Side-chain swaps in a minibinder against an ABM domain-containing protein

The target is an ABM domain-containing protein, or one domain of it, with this sequence: MTYVSISALAFPRGIEAEIEKRFAERKKAVDAAPGFESFELLRPVEGEDRYLVVTRWDSQANYEKWDATRNPDAHTEDSKRGMSVEVSGFELVQHDE

The starting minibinder has this sequence: SKEEEEKVERLQKLFPEIEKELQKLGFPDEEEYILFEAMMDIFIELVEGEGSEENLEDFLNKKGMSEEQLEEFLQWMENFLESLKAKAKQ

Predicted structure:
């Protein structure tokens, strides 16, 4: 089951250009992780004020394996509730073309 | 303003402490690392340009920021760094 991780980035107005520049220059280390499928950065327009980092994985297990290698405490609720980053996980139950 | 200068001074002391600890422990995740780098770059540019109101106006114009947005950025940055510092000590 395709797993979708969405990270909501809360930061003050005025630094959007720098944030987007840094994401464009990122090392893409996650792109090499087993099961990784896609990376998208969404700029808020309406309804949501935070930037969203959307990653898709072939399974939740592969996402969690990658997540654990970069943060030993990644599986705790506290690690998902950073002050500037809020992470949510989803299963893709419908994809229409 | 005097309040903004006091925040900058606190942040100048806090940033090196956080950077040293994070270099040893690593970041909790890639998104927080990217935010930290962006904030550090913006703050360094502000500090290197400090010294007059003209430098502050040039900085704000270059970033497209109002003075109110700068205040919000400095307060948010201090809160974010304190959160990272608490995580690094665990």
């Amino acid at each position: 089951m395709t797993y979708v991780s969405i990270s909501a980035l809360a930061f003050p107005r005025g630094i959007e250009a720098e944030i987007e520049k840094r994401f464009a220059e990122r090392k893409k280390a996650v792109d090499a992780a087993p099961g990784f499928e896609s990376f998208e950065l969404l700029r808020p327009v309406e309804g949501e004020d935070r930037y969203l980092v959307v990653t898709r994985w072939d399974s939740q297990a592969n996402y969690e394996k990658w997540d654990a290698t970069r943060n030993p405490d990644a599986h705790t609720e506290d690690s998902k509730r950073g002050m500037s980053v809020e992470v949510s996980g989803f299963e893709l139950v419908q994809h229409d073309e | 303003s005097k309040e903004e200068e006091e925040k900058v001074e606190r942040l100048q002391k806090l940033f090196p402490e956080i950077e040293k600890e994070l270099q040893k422990l690593g970041f909790p995740d890639e998104e927080e690392y990217i935010l930290f780098e962006a904030m550090m770059d913006i703050f360094i540019e502000l500090v290197e340009g400090e010294g007059s109101e003209e430098n502050l106006e040039d900085f704000l114009n270059k970033k497209g920021m109002s003075e109110e947005q700068l205040e919000e950025f400095l307060q948010w940055m201090e809160n974010f760094l304190e959160s990272l510092k608490a995580k690094a000590k665990q």

All structures and effects on binding described here are computed rather than measured, and may be mistaken.

Trial 1 makes E30Q and A38V in helix 2 of the starting design, which is the reference until a variant surpasses it. Binder E30 grazes target R26, K28, V30 and R70, while A38 rests against target E18 and I19. The pair is predicted to be deleterious and is dropped. The variant cannot be placed reliably on the target. Valine may crowd the target helix, but its effect cannot be separated from the loss of charge at position 30.

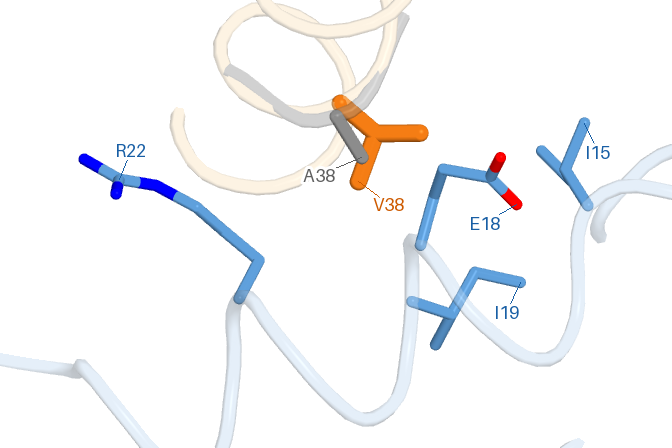
A38V near target I15, E18, I19 and R22, with the old side chain gray, the new one orange and target residues blue. Each close-up shows one of several predicted models, with close polar atoms joined by dashes; a bond that most other predictions lack is treated as absent in the text.

Trial 2 makes E30D alone, shortening that loosely engaged glutamate by one carbon. The swap is predicted to strengthen binding greatly, and the variant becomes the reference. D30 forms a salt bridge with target R70, and binder D29 gains hydrogen bonds to the backbone of target K27 and A29. The shorter acid probably holds its charge in a better position for this basic patch.

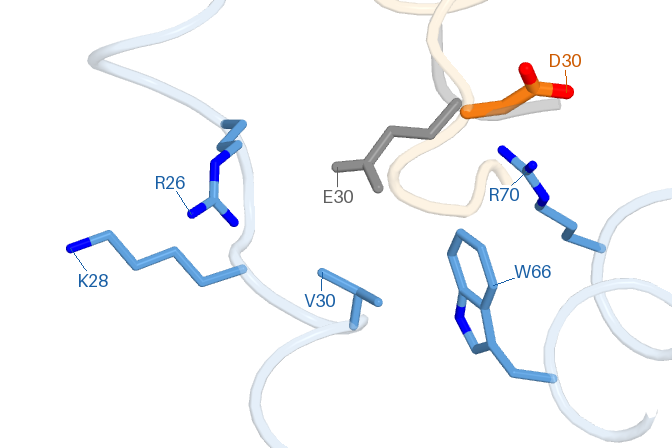
E30D among target R26, K28, V30, W66 and R70.

Trial 3 combines P28Q, at a loop position with no lasting target contact in this reference, and I42F, where the helix 2 isoleucine lies against target I15 and E18. The variant comes out far behind in the prediction and is discarded. No dependable model of the complex emerges. The aromatic ring may be too bulky, or the loop may need the stiffness of proline.

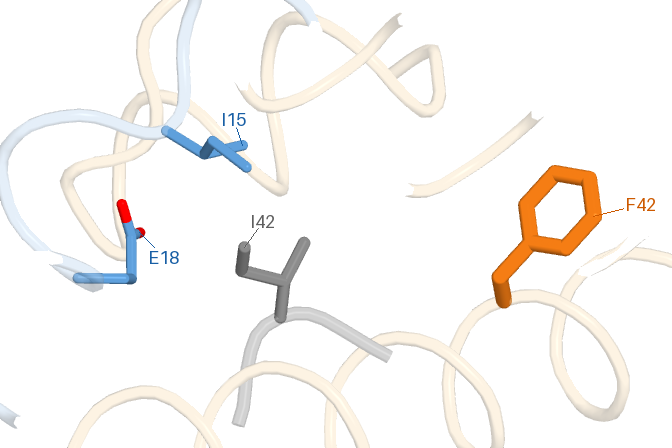
I42F beside target I15 and E18, with the variant laid onto the earlier design's pose.

Trial 4 pairs D29S with I42V. In the loop, D29 forms a salt bridge with target R26 and hydrogen bonds to the target backbone from K27 to V30, while I42 touches target I15 and E18. The pair is predicted to be beneficial, and both swaps enter the reference. S29 only brushes target V85, and V42 keeps both partners. Binder L35, M39 and W76 gain contacts with target L9, P12 and A10, respectively, although binder E31 leaves L9 and M39 leaves I15. A shift toward better nonpolar packing may outweigh the lost polar bonds, but neither swap can be credited alone.

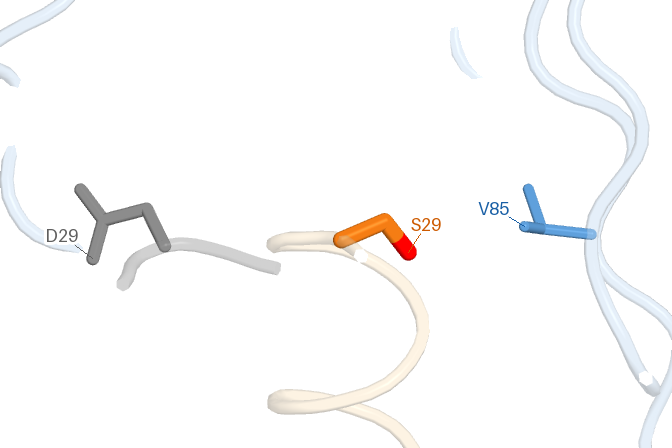
D29S near target V85, with the old binder laid onto the new pose.

Trial 5 introduces I34V in helix 2 and W76F in helix 4. I34 sits against target R22 and F23, and W76 spans target A10, F11, P12, M83 and S84. Together the swaps are expected to help, and both are carried forward. V34 adds target R26 to its partners, while F76 keeps A10, F11 and P12. Binder D30 gains a salt bridge with target R26, and binder E32 reaches target G82. The smaller hydrophobic side chains may let helix 2 settle more closely.

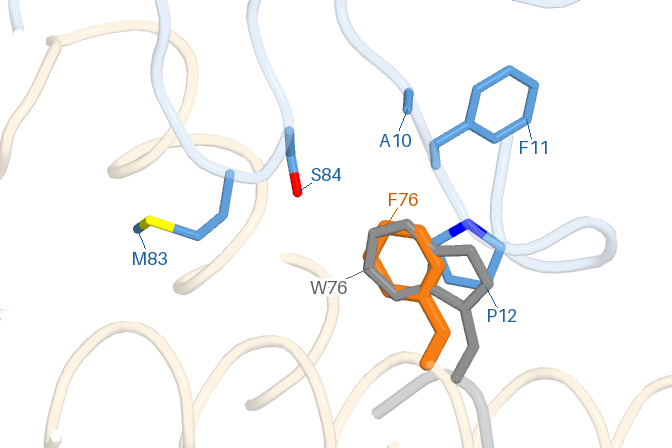
W76F with target A10, F11, P12, M83 and S84.

Trial 6 adds hydroxyl groups through V42T and F73Y. V42 contacts target I15 and E18, and F73 in helix 4 covers target P12 and I15. The pair is predicted to weaken binding sharply and is rejected. T42 retains only I15 and Y73 only P12, which suggests that polar groups fit poorly on this largely nonpolar patch.

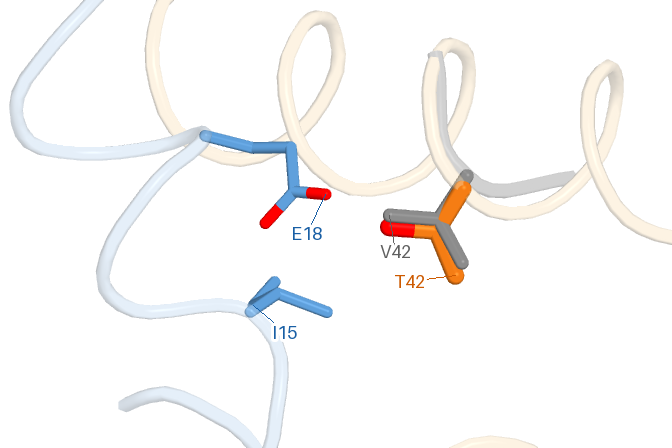
V42T beside target I15 and E18.

Trial 7 tests E32D with F76M. E32, in helix 2, touches target G82 and V85 and hydrogen-bonds to the backbone of target M83 and S84, while F76 lies on target A10, F11 and P12. The variant comes out behind in the prediction, so the reference stands. D32 keeps the hydrogen bonds but trades its packing on V85 for M83, M76 keeps the same partners, and binder L35 loses target I19. Either the shorter acid or the replacement of a rigid ring by a flexible chain could be responsible.

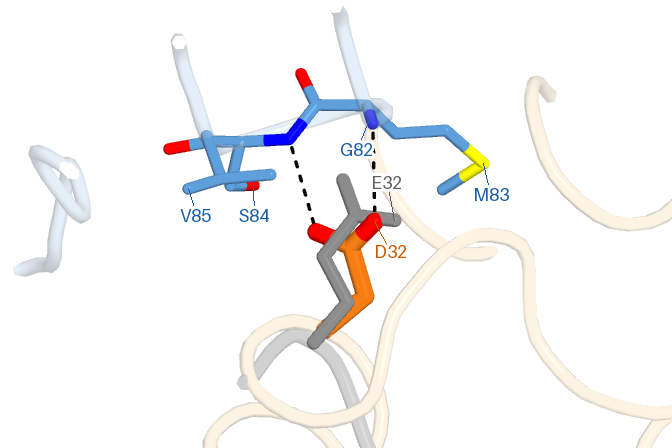
E32D along target G82, M83, S84 and V85.

Trial 8 neutralizes two helix 2 acids with E31Q and E37Q. E31 hydrogen-bonds to target S7 and touches V53, both in strands, and E37 leans on target R22. The swaps are predicted to be strongly deleterious and are not kept. Q31 contacts target S7, F23 and V53 but lacks the hydrogen bond, while Q37 stays on R22. The missing bond may matter, as may the reduced negative charge facing an arginine-rich surface.

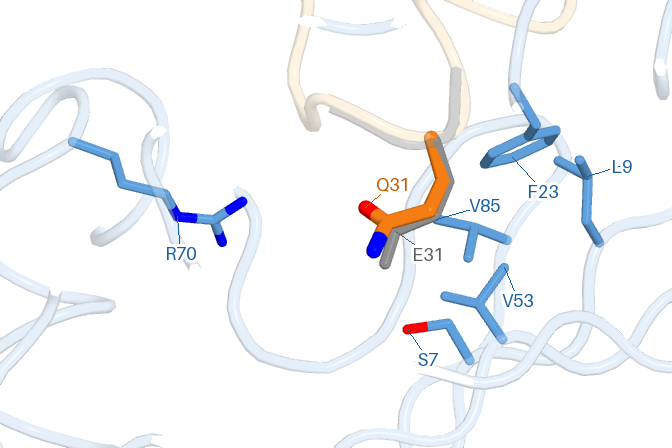
E31Q among target S7, L9, F23, V53, R70 and V85.

Trial 9 makes F27Y at a loop residue that only skims target N71. This swap is expected to hurt and is set aside. Y27 has no persistent partner, and binder V34, M39 and F80 lose contact with target R26, P12 and S84, respectively. The hydroxyl seems to act indirectly, perhaps by altering how the binder sits.

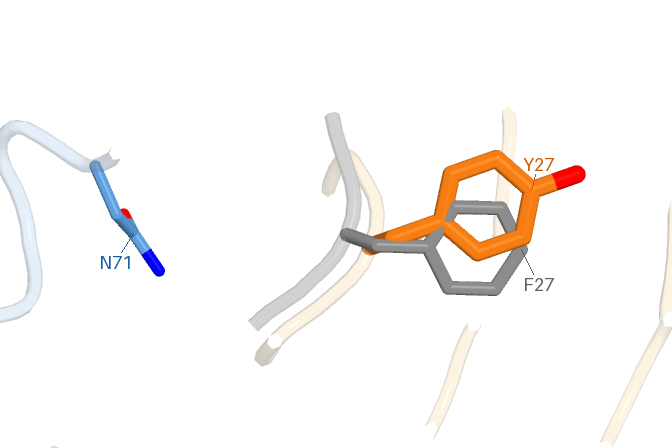
F27Y near target N71.

Trial 10 places V34D and E37T in helix 2, where V34 meets target R22, F23 and R26 and E37 also meets R22. Predicted binding is much weaker, and the reference is unchanged. D34 holds only F23, T37 stays on R22, and binder D30 loses its salt bridge with R26. Despite the nearby arginines, position 34 appears to need a nonpolar group against their carbon chains and the F23 ring, although the lost charge at 37 may contribute.

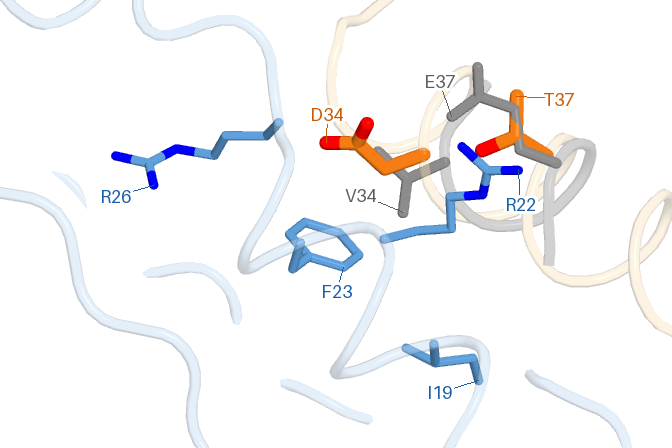
V34D and E37T facing target I19, R22, F23 and R26.

Trial 11 joins F27N with E32H. F27 lightly touches target N71, and E32 engages the target stretch from G82 to V85. The combination falls far behind in the prediction and is dropped. N27 reaches target R70, but H32 keeps only V85 and loses the backbone hydrogen bonds, and the salt bridge from binder D30 to target R26 disappears. Histidine is probably a poor substitute for a carboxylate in accepting bonds from backbone amides, though the loop swap may share the cost.

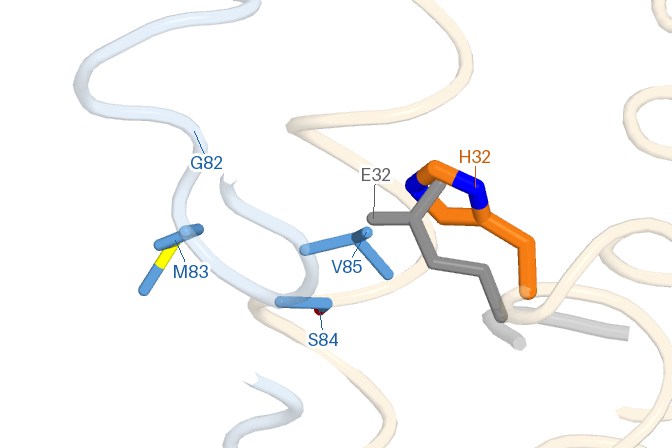
E32H along target G82, M83, S84 and V85.

Trial 12 makes P28L in the loop, where the proline backbone now hydrogen-bonds to target N71. The swap is predicted to weaken binding and is not retained. L28 lacks that bond and makes only glancing contact with target M83. Proline may hold the loop in a shape that presents its backbone to N71.

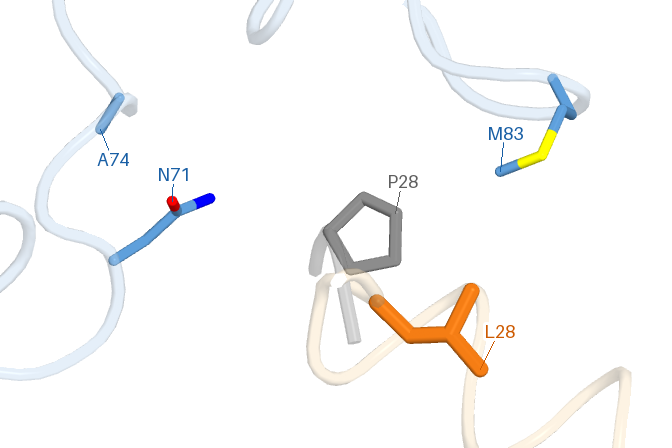
P28L with target N71, A74 and M83.

Trial 13 combines A38K and F76Y. A38 faces target E18 and I19, and F76 rests on the target loop from A10 to P12. These swaps are expected to hurt considerably and are discarded. The model finds no trustworthy arrangement of the two proteins. Lysine could in principle pair with E18, but both variants that enlarge position 38 lack a reliable pose, which hints at limited room. Each also carries a second swap, so this remains an inference.

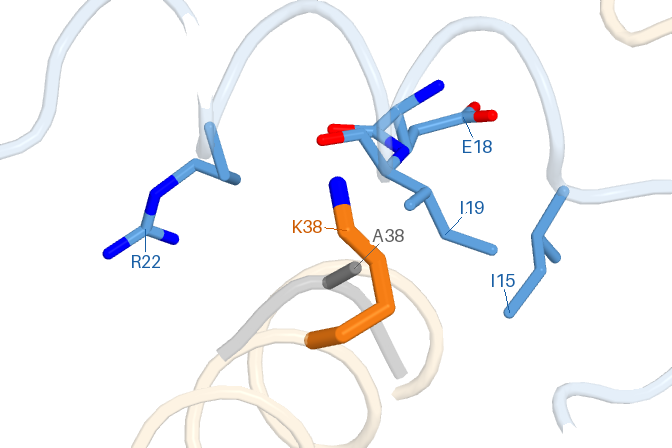
A38K near target I15, E18, I19 and R22.

Trial 14 makes E45M at a helix 2 position without a stable target partner. It is predicted to be highly deleterious, and the reference stays. M45 just reaches target E18, while binder L35 loses target I19 and binder M39 loses target P12. The contacts at position 45 do not explain so large an effect.

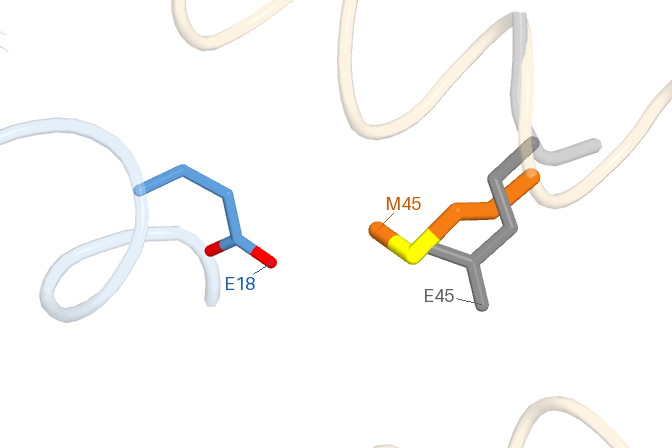
E45M near target E18.

Trial 15 pairs V34L with Q90M. V34 lies against target R22, F23 and R26, whereas the C-terminal Q90 has no regular contact. The variant comes out behind in the prediction and is not adopted. L34 keeps the same partners and M90 remains free, but binder D30 loses its salt bridge with R26 and binder L35 leaves target F11. That bridge is also absent with isoleucine at 34, so a side chain larger than valine may hold its neighbors away.

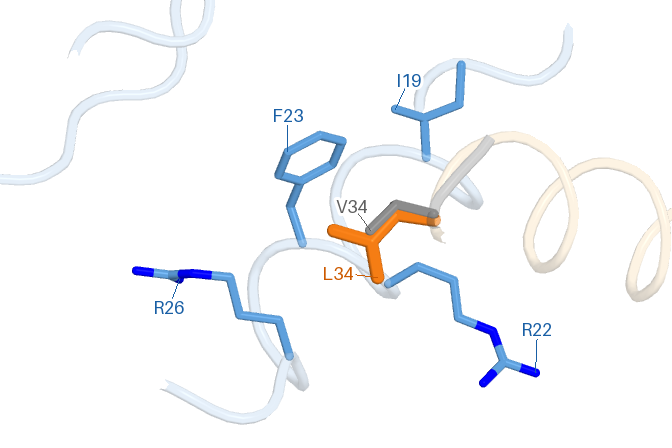
V34L facing target I19, R22, F23 and R26.

Trial 16 tests L35Q with K87R. L35, in helix 2, nestles among target L9, F11 and I19, and K87, in helix 4, touches target D78. The pair is predicted to weaken binding substantially and is rejected. Q35 hydrogen-bonds to target S84 and the A10 backbone but gives up F11 and I19. R87 makes only faint contacts, and binder E32 loses its bonds to the target backbone. The new polar bonds probably cannot repay the loss of hydrophobic packing.

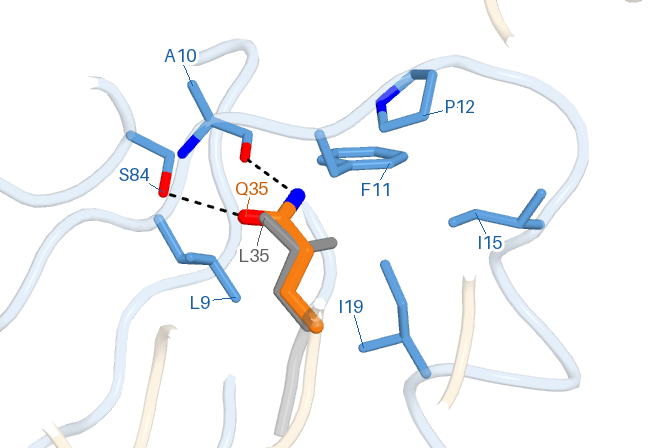
L35Q among target L9, A10, F11, P12, I15, I19 and S84.

Trial 17 makes S29T, at the loop serine that brushes target V85, and Q90A, at the unengaged terminus. The swaps are predicted to be deleterious, and neither is kept. T29 sits more firmly on V85 and A90 remains free, but binder V34 loses target R26. The extra methyl group may gain a loop contact at the expense of the fit of helix 2.

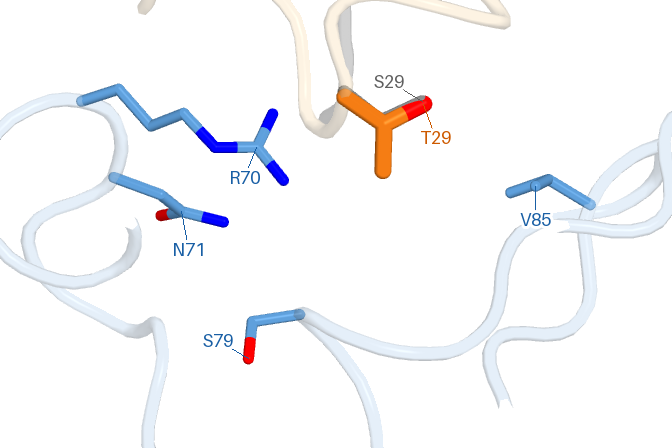
S29T with target R70, N71, S79 and V85.

Trial 18 combines E37V and F76M, replacing the acid on target R22 and the ring on target A10, F11 and P12. The variant is far behind in the prediction, leaving the reference in place. V37 still touches R22, M76 loses A10, and binder F80 loses target S84. Every variant that removes the charge at 37 fares much worse, consistent with an attraction to R22, although none changes that position alone.

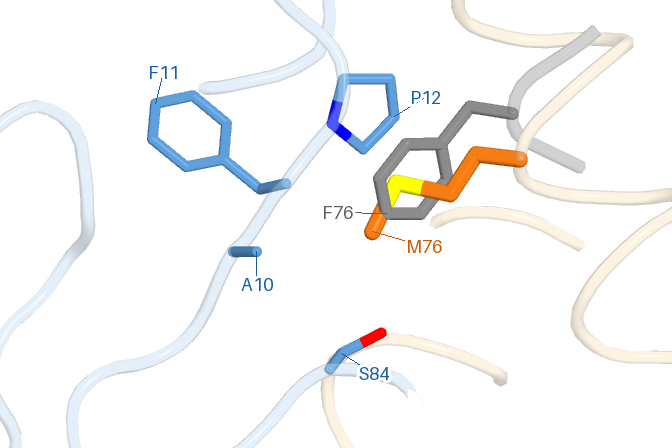
F76M with target A10, F11, P12 and S84.

Trial 19 trims helix 2 with V34A and A38G. V34 contacts target R22, F23 and R26, and A38 contacts target E18 and I19. The pair is expected to hurt severely and is dropped. A34 reaches only F23, G38 scarcely meets the target, and binder E32 loses its bonds to the target backbone. These residues probably leave the interface underfilled, and glycine may also destabilize the helix.

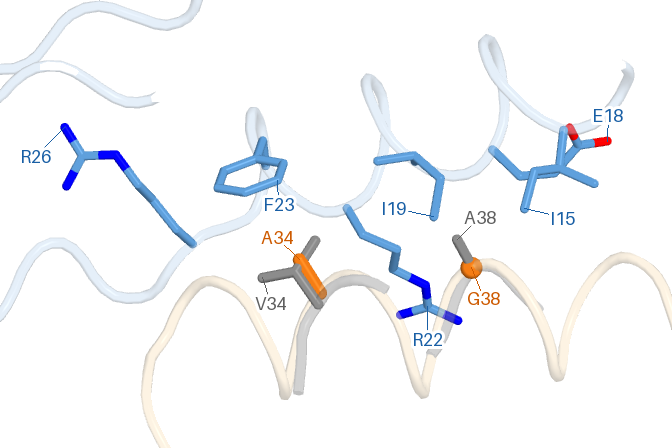
V34A and A38G facing target I15, E18, I19, R22, F23 and R26.

The best design overall is that of trial 5, which carries D29S, E30D, I34V, I42V and W76F. It comes out far ahead of the start in the prediction, with a confidently modelled interface. Its sequence is: SKEEEEKVERLQKLFPEIEKELQKLGFPSDEEYVLFEAMMDVFIELVEGEGSEENLEDFLNKKGMSEEQLEEFLQFMENFLESLKAKAKQ

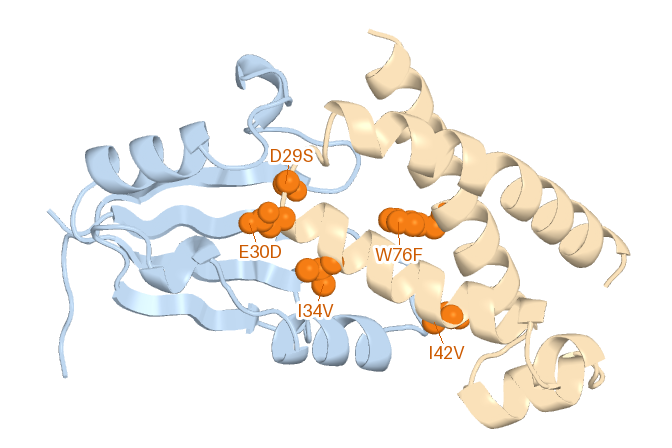
The whole final complex, with the target pale blue, the binder pale orange and side chains that differ from the start as orange spheres.

Against this target, the predictions favor a binder whose helix 2 presents a closely sized nonpolar face: valine at 34 against target R22, F23 and R26, leucine at 35 among target L9, F11 and I19, alanine at 38 against target E18 and I19, and valine at 42 against target I15 and E18. From helix 4, phenylalanines at 73 and 76 cover the target loop around P12. Acids are favored around this core, with binder D30 paired to target R26, binder E37 and D41 at target R22, binder E31 bonded to target S7, and binder E32 bonded to the backbone of target M83 and S84.

The predictions also favor keeping binder F27, P28, S29 and E45, although their side chains make little direct contact. They disfavor polar groups on the nonpolar face, loss of the surrounding acids, methionine in place of the ring at 76, and either larger or smaller residues at 34 and 38. Because most swaps come in pairs, these preferences are firmest at binder positions 27, 28, 30 and 45, each of which is changed alone.